# Editing a nanobody against a Pseudomonas DUF2501 protein

The target is a DUF2501 domain-containing protein from Pseudomonas.

Target sequence: MSLKLSTLLLAASVSMCSVVQAAPAADMPDATTLKQIYDTSRSMSGLISYCVDQGVLKKDSLAEAKKMTDYVNNMPAKFDKSSGDAMEKNGRQGNIQGSDGKLVNISDAPQGLEAWCKGADEGLRQGLKSMQQ

Starting nanobody: EVQLVESGGGLVQPGGSLRLSCAASGFTFFDLGMSWVRQAPGKGLEWVATIEPMLGSTDYVDSVQGRFTISRDNAKKSLYLQMNSLRAEDTAVYYCARLSFFSLLKGGRLEKRGQGTLVTVSS

Folding the sequences together gives this model.
């Protein structure tokens, strides 16, 4: 079943309905969702590298991105990781795949590349901090 | 902690329009989407619309396609739902919701939704 959402909006119609009702402690996501999480983490890692190459972010953002991908890669579940290298390669070129399958470059983002990259870096660091509890 | 606050609901006649607002703490690269969902009296939650945070791509449930428009304003940290040509079946409590990548990693939880805003479409 194909969803008309960007790579970053995976399964939103189904997942958001399930979680919006404040369900009990969440179960481990299924293998399809874990593959999407993994692919997203690889794409985001590549995009952070692109932002560094463009001079918008400093190199220490690469270490933060590695923490994210290490966390996802070491999760205690089995899922399809076969598309990760392609996702990261696209990200290193500044490209993200939309839900329609078309690539869009973040240099074309409506808020501009600098705002996009700095927002991504802030989100990455806040997210990693939330994992450390 | 992210908080979501919905507003803009009310009583309207069929064919009327309303614009719902959702104040959020911000949009980030790791937001997989922001959505509107609704709950009609005596029914479960129904997904209405989603906007992708980075590129602004949108998607809608078939029953509202062409009548509702989801949008956002990053400067005001707000999500909107413009509802036109309202029908009695659109009567519901409307909630905004935020799907975060890191929340999914921690067990698939969405960011907390607000209390919702009631839309009543009635003659």
């Amino acid at each position: 079943m194909s969803l008309k959402l960007s790579t970053l909006l995976l399964a939103a119609s189904v997942s958001m309905c399930s979680v919006v009702q404040a369900a009990p402690a969440a179960d481990m996501p299924d293998a399809t969702t874990l593959k999407q999480i993994y692919d997203t983490s690889r794409s985001m890692s590549g995009l952070i590298s692109y932002c560094v190459d463009q001079g918008v972010l400093k190199k220490d953002s690469l270490a933060e991105a590695k923490k994210m991908t290490d966390y996802v890669n070491n999760m205690p579940a089995k899922f399809d990781k076969s598309s990760g290298d392609a996702m990261e390669k696209n990200g290193r070129q500044g490209n993200i795949q939309g839900s329609d399958g078309k690539l869009v470059n973040i240099s074309d983002a409506p808020q501009g590349l600098e705002a996009w990259c700095k927002g991504a870096d802030e989100g990455l660091r806040q997210g990693l901090k939330s994992m450390q509890q | 902690e992210v908080q979501l606050v919905e507003s803009g609901g009310g009583l309207v006649q069929p064919g009327g329009s309303l614009r719902l607002s959702c104040a959020a703490s911000g949009f980030t690269f790791f937001d997989l989407g922001m959505s509107w969902v609704r709950q009609a009296p005596g029914k479960g939650l129904e997904w209405v619309a989603t906007i992708e945070p980075m590129l602004g791509s949108t998607d809608y449930v078939d029953s509202v396609q062409g009548r509702f428009t989801i949008s956002r304003d990053n400067a005001k940290k707000s999500l909107y739902l413009q509802m036109n040509s309202l029908r009695a079946e659109d009567t519901a409590v409307y909630y905004c919701a935020r799907l975060s990548f890191f929340s999914l990693l921690k067990g698939g939880r969405l960011e907390k939704r607000g209390q919702g805003t009631l839309v009543t479409v009635s003659s």

All structures and binding outcomes here are computational predictions, not measurements.

## F30W/L55V

What do a larger ring in CDR1 and a shorter side chain in CDR2 do? Binder Phe30 rests against target Met44, Met68, Ala120, Gly123 and Leu124, and binder Leu55 against target Val104.

Predicted binding is about the same, so the starting design remains the reference. The pose shifts, and Trp30 hydrogen-bonds to the target's Ala120 backbone while Val55 only grazes Gly98 and Val104. Gain and loss may cancel.

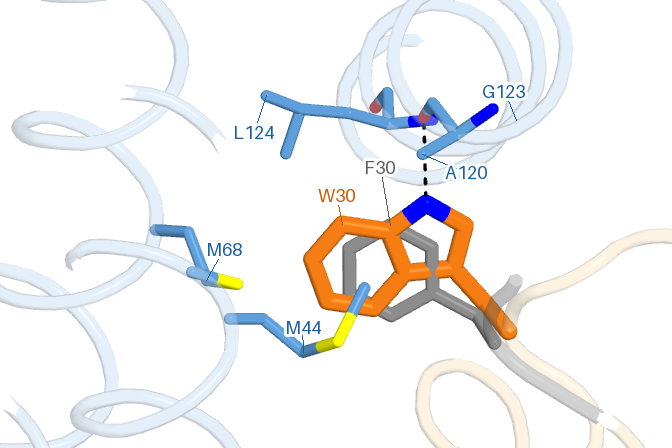
F30W, with the old side chain gray, the new one orange, and target Met44, Met68, Ala120, Gly123 and Leu124 blue. Each close-up shows one of several predicted models, with close polar atoms joined by dashes; a bond that most other predictions lack is treated as absent in the text.

## L32F/R109P

How do phenylalanine in CDR1 and proline in CDR3 fare? Binder Leu32 lightly touches target Leu8 and Thr40, and binder Arg109 brushes target Ala25 and Ala26.

The predicted effect is negative, and both edits are dropped. No reliable pose emerges, so contacts cannot explain why.

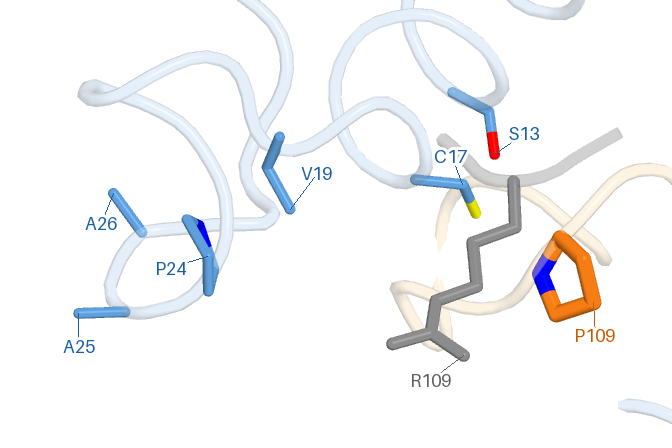
R109P near target Pro24, Ala25 and Ala26.

## M34L/R109P

What if the same proline comes with leucine at binder Met34, which has no lasting target contact?

Predicted binding is weaker and the reference stands. The pose is again uncertain. Proline restricts the backbone and is a shared suspect, but neither design isolates it.

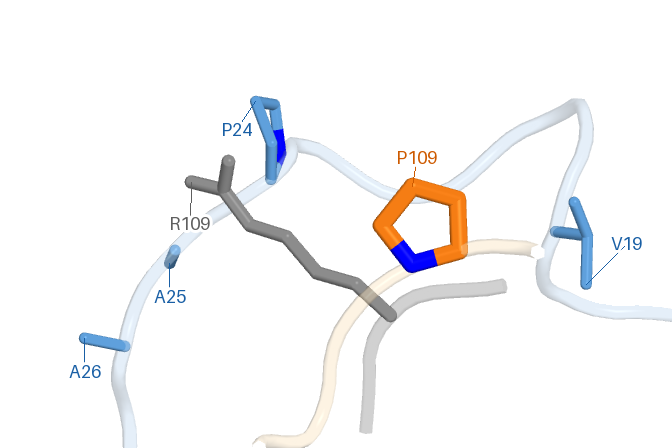
R109P beside target Val19, Pro24, Ala25 and Ala26.

## F30W/G56D

What happens when tryptophan at 30 is paired with aspartate in CDR2? Binder Phe30 sits among the target's helices, while Gly56 has no regular partner.

The predicted effect is positive, making this the reference. Trp30 lies against target Met44, Met68, Gly123 and Leu124 and again bonds to the Ala120 backbone. Asp56 skims target Gln111, and binder Asp59 leaves target Leu5. Tryptophan's ring NH, which phenylalanine lacks, plausibly helps, though the credit belongs to the pair.

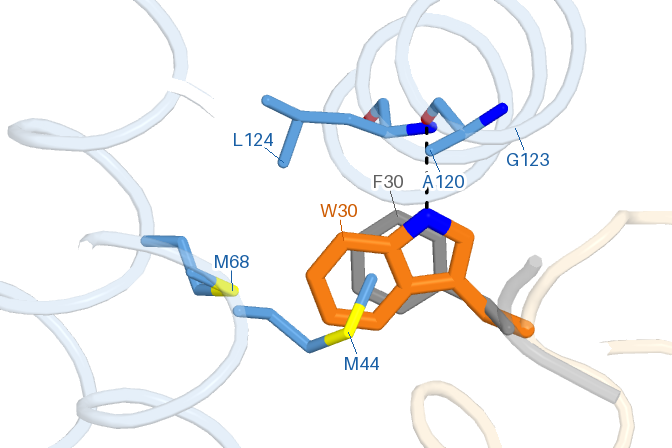
F30W among target Met44, Met68, Ala120, Gly123 and Leu124.

## T28S/G107K

Does it matter if binder Thr28 shrinks and Gly107 gains a long side chain? The first brushes target Gly123 and Gln126, the second target Asp27, Met28 and Pro29.

Predicted binding is stronger, and both edits carry forward. Ser28 stays marginal, while Lys107 lies against target Met28. Binder Lys106 gains a hydrogen bond to the target's Ser130 backbone, and framework Val37 and Arg113 reach target Cys17 and Ala23. A better-seated CDR3 may be the reason.

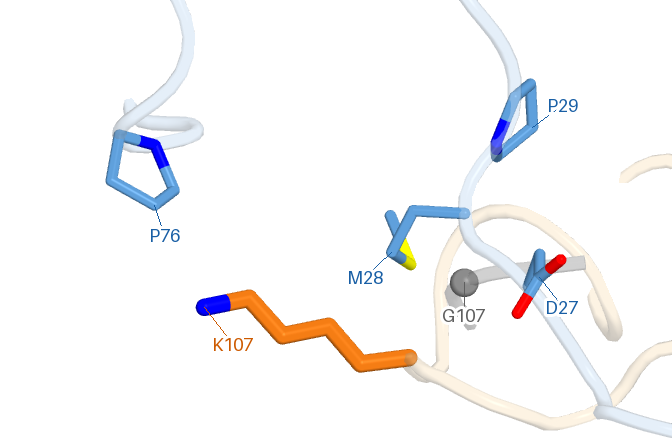
G107K with target Asp27, Met28, Pro29 and Pro76.

## M34Y/S35L/F102R

What about more bulk in CDR1 and a charge in CDR3? Binder Met34 grazes target Met16, which Ser35 contacts more fully. Binder Phe102 nestles against target Leu124, Gly127, Leu128 and Met131.

The predicted effect is strongly negative, and the reference holds. There is no dependable pose to inspect. Burying arginine in a nonpolar patch is probably costly, though the other edits may contribute.

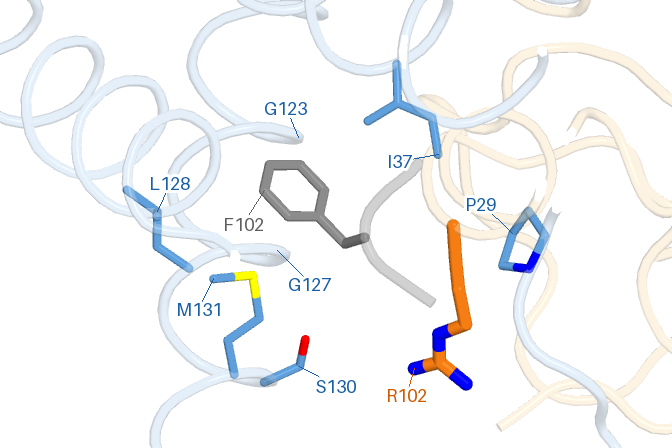
F102R laid onto the earlier pose, near target Gly127, Leu128 and Met131.

## F29L/L55V/K106R

How do three fairly conservative edits combine? Binder Phe29 contacts target Trp116, Gly119 and Ala120, Leu55 meets target Ile96, and Lys106 bonds to the target backbone at Ser130 and Gln133.

This design becomes the reference, with stronger predicted binding. In a shifted pose, Leu29 keeps Trp116 and Ala120, Val55 meets target Ile96 and Gly98, and Arg106 lies along target Met131. Contacts near the target's N-terminus also rearrange. Smaller hydrophobic groups may let the loops settle, but no edit is isolated.

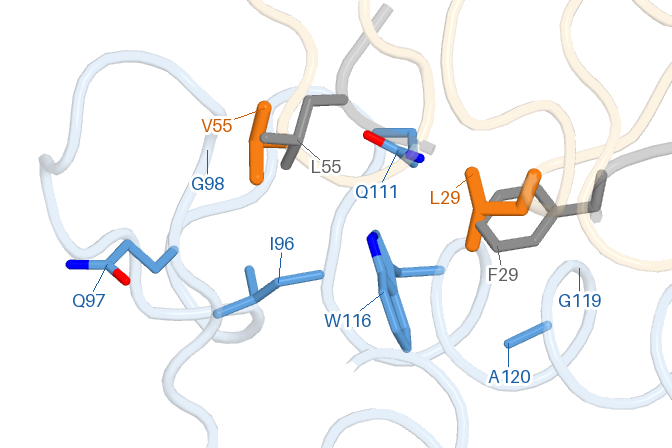
F29L and L55V with target Ile96, Gly98, Trp116 and Ala120.

## S103D/G108Q

What comes of editing binder Ser103 and Gly108, CDR3 residues with no consistent target contact?

Predicted binding weakens, so the pair is set aside. Neither new side chain engages the target, but binder Glu52 loses its packing and backbone bond with target Ser99, and binder Val37 leaves target Leu10. The effect appears indirect.

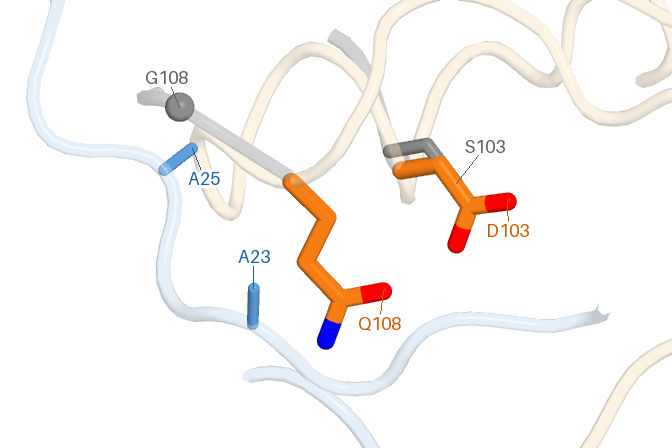
S103D and G108Q near target Ala23 and Ala25.

## T50E/D56L

What if CDR2 gains one acid and gives up another? Binder Thr50 touches target Leu5, and binder Asp56 touches target Pro110.

The predicted effect is neutral, leaving the reference in place. Glu50 bonds to the Leu5 backbone and Leu56 keeps Pro110, while other packing on target Leu5, Leu9 and Leu10 disappears. These changes may offset each other, and position 56 seems not to require a charge.

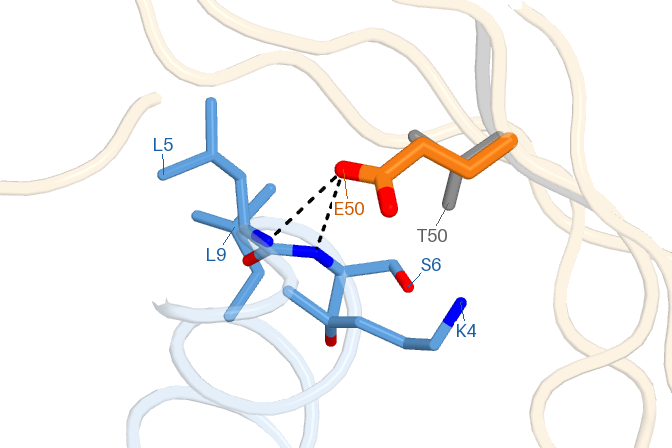
T50E beside target Lys4, Leu5, Ser6 and Leu9.

## E52Q/V55M

How does CDR2 respond to an amide at 52 and a longer side chain at 55? Binder Glu52 touches target Leu5 and hydrogen-bonds to both backbone and side chain of target Ser99. Binder Val55 sits against target Ile96 and Gly98.

Predicted binding is much weaker, and neither edit is kept. The pose shifts, with Met55 on target Ile96 and Val104 and Gln52 disengaged. Glutamine replaces an accepting oxygen with a donor, which may spoil the Ser99 bonds.

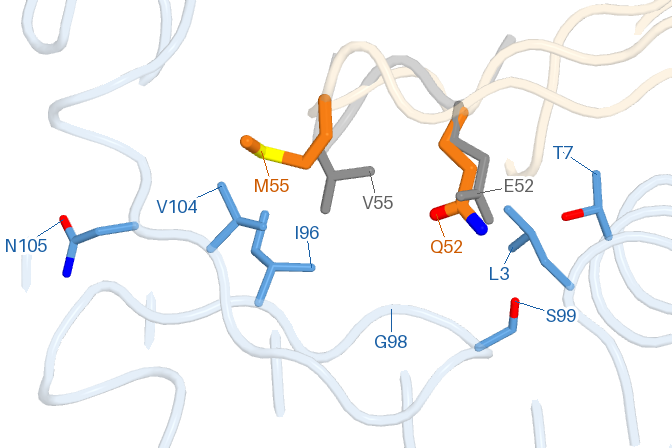
E52Q and V55M with target Ile96, Gly98, Ser99 and Val104.

## W30V/E52L

What do aliphatic side chains do in place of binder Trp30 and Glu52? These occupy the target's Met44/Met68 patch and its Ser99 site, respectively.

The predicted effect is negative by a wide margin, so the reference stays. The nanobody adopts a different pose, with Val30 just reaching target Gln111 and Leu52 skimming target Ile96 and Gln97. Neither side chain can hydrogen-bond, and valine is much smaller than tryptophan, so both anchors are probably lost.

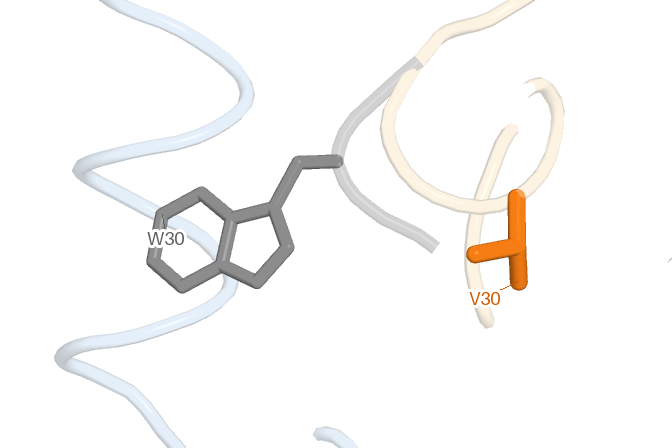
W30V, with the old binder laid onto the new pose and no target residue close enough to draw.

## E52Q/M54Q/F102L

What follows from two glutamines and a leucine? Binder Glu52 holds target Ser99. Binder Met54 contacts target Met44 and Ile96, its backbone bonding to Trp116, and binder Phe102 covers target Leu124, Gly127 and Met131.

Far weaker predicted binding rules this design out. In a different pose, Gln52 has no stable partner, Gln54 bonds to target Gln111, and Leu102 meets target Met68, Gly127, Leu128 and Met131. Since Leu102 stays on its patch, CDR2 seems the likelier cause.

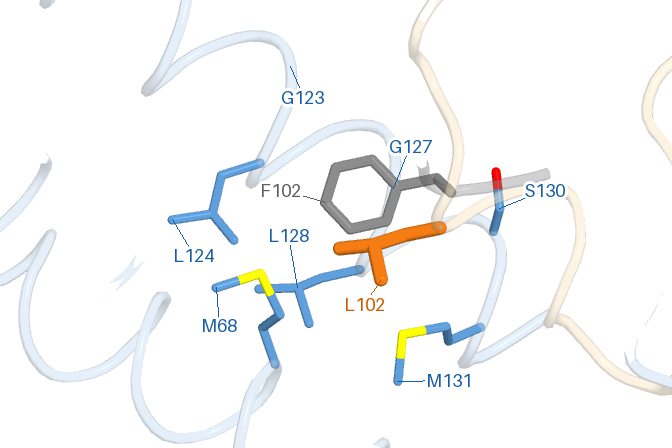
F102L among target Met68, Leu124, Gly127, Leu128 and Met131.

## G33K/M34L/G108Q

What do three peripheral edits bring? Binder Gly33 brushes target Leu5 and Leu9, Met34 brushes that same Leu9, and Gly108 has no regular contact.

The predicted effect is positive, and this becomes the reference. None of the new side chains steadily touches the target, but the pose shifts. Binder Leu32 meets target Gln36, framework Lys77 forms a salt bridge with target Glu122, and contacts with target Ser6, Leu9 and Leu10 fall away. The gain may come indirectly from loop shape.

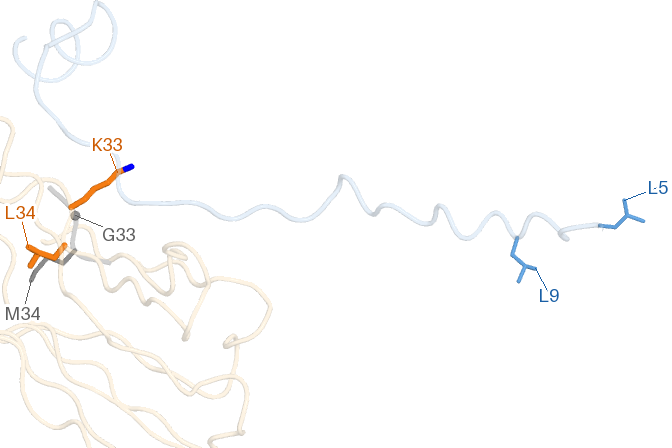
G33K and M34L near target Leu5 and Leu9.

## S103D/R109P

How do these two CDR3 edits behave together? Neither binder Ser103 nor Arg109 now engages the target.

Predicted binding hardly changes, and the reference is retained. The pose shifts, but both positions stay free of lasting contact. Each edit appeared earlier in a losing design, so those losses probably depended on accompanying edits or the surrounding sequence.

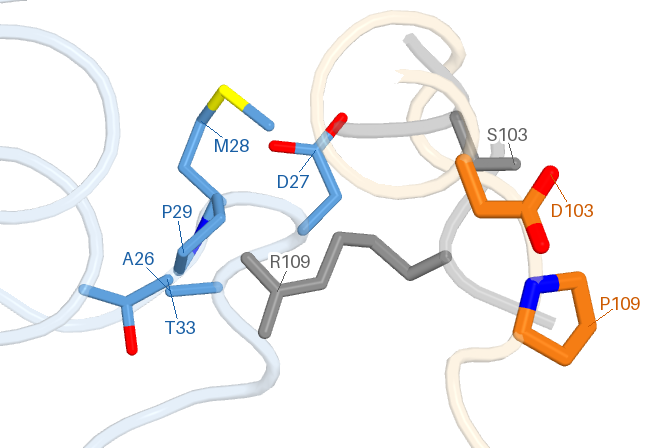
S103D and R109P with target Ala26, Asp27, Met28, Pro29 and Thr33.

## R109P/L110R

What if the proline has an arginine next door? Binder Leu110, like Arg109, lacks a stable target partner in the reference.

The predicted effect is negligible, and the edits are not adopted. Despite a shift in pose, neither new residue takes hold of the target, which may explain the tolerance.

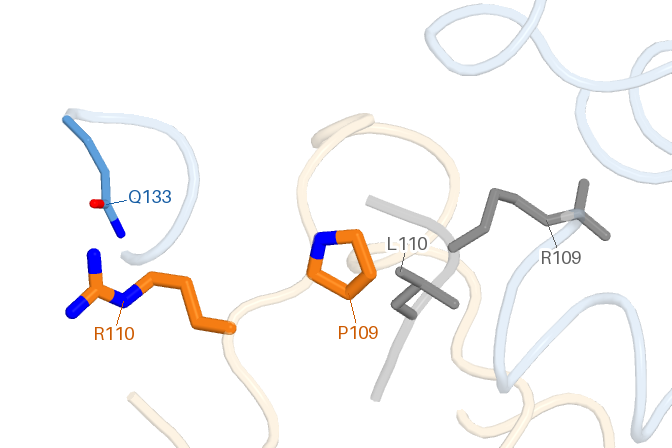
R109P and L110R near target Gln133, with the old binder laid onto the new pose.

## E52P/M54Y/L105W

How do three cyclic side chains fare? Binder Glu52 bonds to target Ser99, Met54 lies against target Met44 and Ile96, and Leu105 sits among target Tyr71, Val72, Met75 and Met131.

Predicted binding is far weaker, leaving the reference unchanged. No trustworthy pose is available. Proline cannot reproduce glutamate's hydrogen bonds and the aromatics may crowd their sites, but their shares cannot be separated.

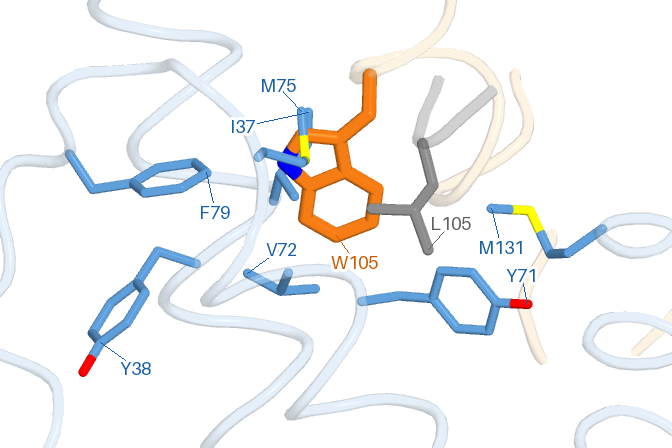
L105W laid onto the earlier pose, among target Tyr71, Val72, Met75 and Met131.

## The resulting nanobody

The best design carries T28S/F29L/F30W/G33K/M34L/L55V/G56D/K106R/G107K/G108Q. Its predicted binding is much stronger than the starting nanobody's, and its interface is modelled with confidence.

Final sequence: EVQLVESGGGLVQPGGSLRLSCAASGFSLWDLKLSWVRQAPGKGLEWVATIEPMVDSTDYVDSVQGRFTISRDNAKKSLYLQMNSLRAEDTAVYYCARLSFFSLLRKQRLEKRGQGTLVTVSS

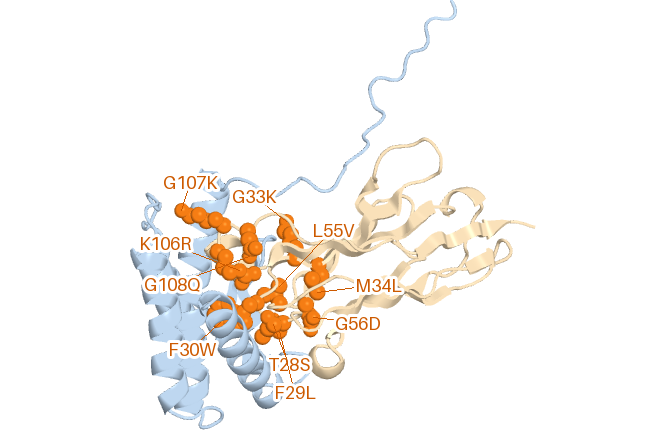
The final complex, with the target pale blue, the binder pale orange and side chains that differ from the start as orange spheres.

## What this target wants from a binder

The predictions favor hydrophobic side chains against the target's helices. In CDR1, Trp30 combines bulk against target Met44, Met68 and Leu124 with a bond to the Ala120 backbone, while leucine suffices at 29. In CDR3, Phe101, Phe102, Leu104 and Leu105 cover a surface that includes target Ile37, Met68, Tyr71 and Met131.

In CDR2, they favor glutamate at 52 for target Ser99, with nonpolar Met54 and compact Val55 against target Ile96. Binder Lys77 and Arg106 add polar links to target Glu122 and Ser130.

The predictions argue against replacing Glu52: every design that does so fares far worse, although each carries other edits too. With the same caveat, they discourage a small residue at binder position 30, a charge at 102, glutamine or tyrosine at 54, and tryptophan at 105. Binder positions 103, 109 and 110 look tolerant in the final design, but the edits tried there bring no predicted gain.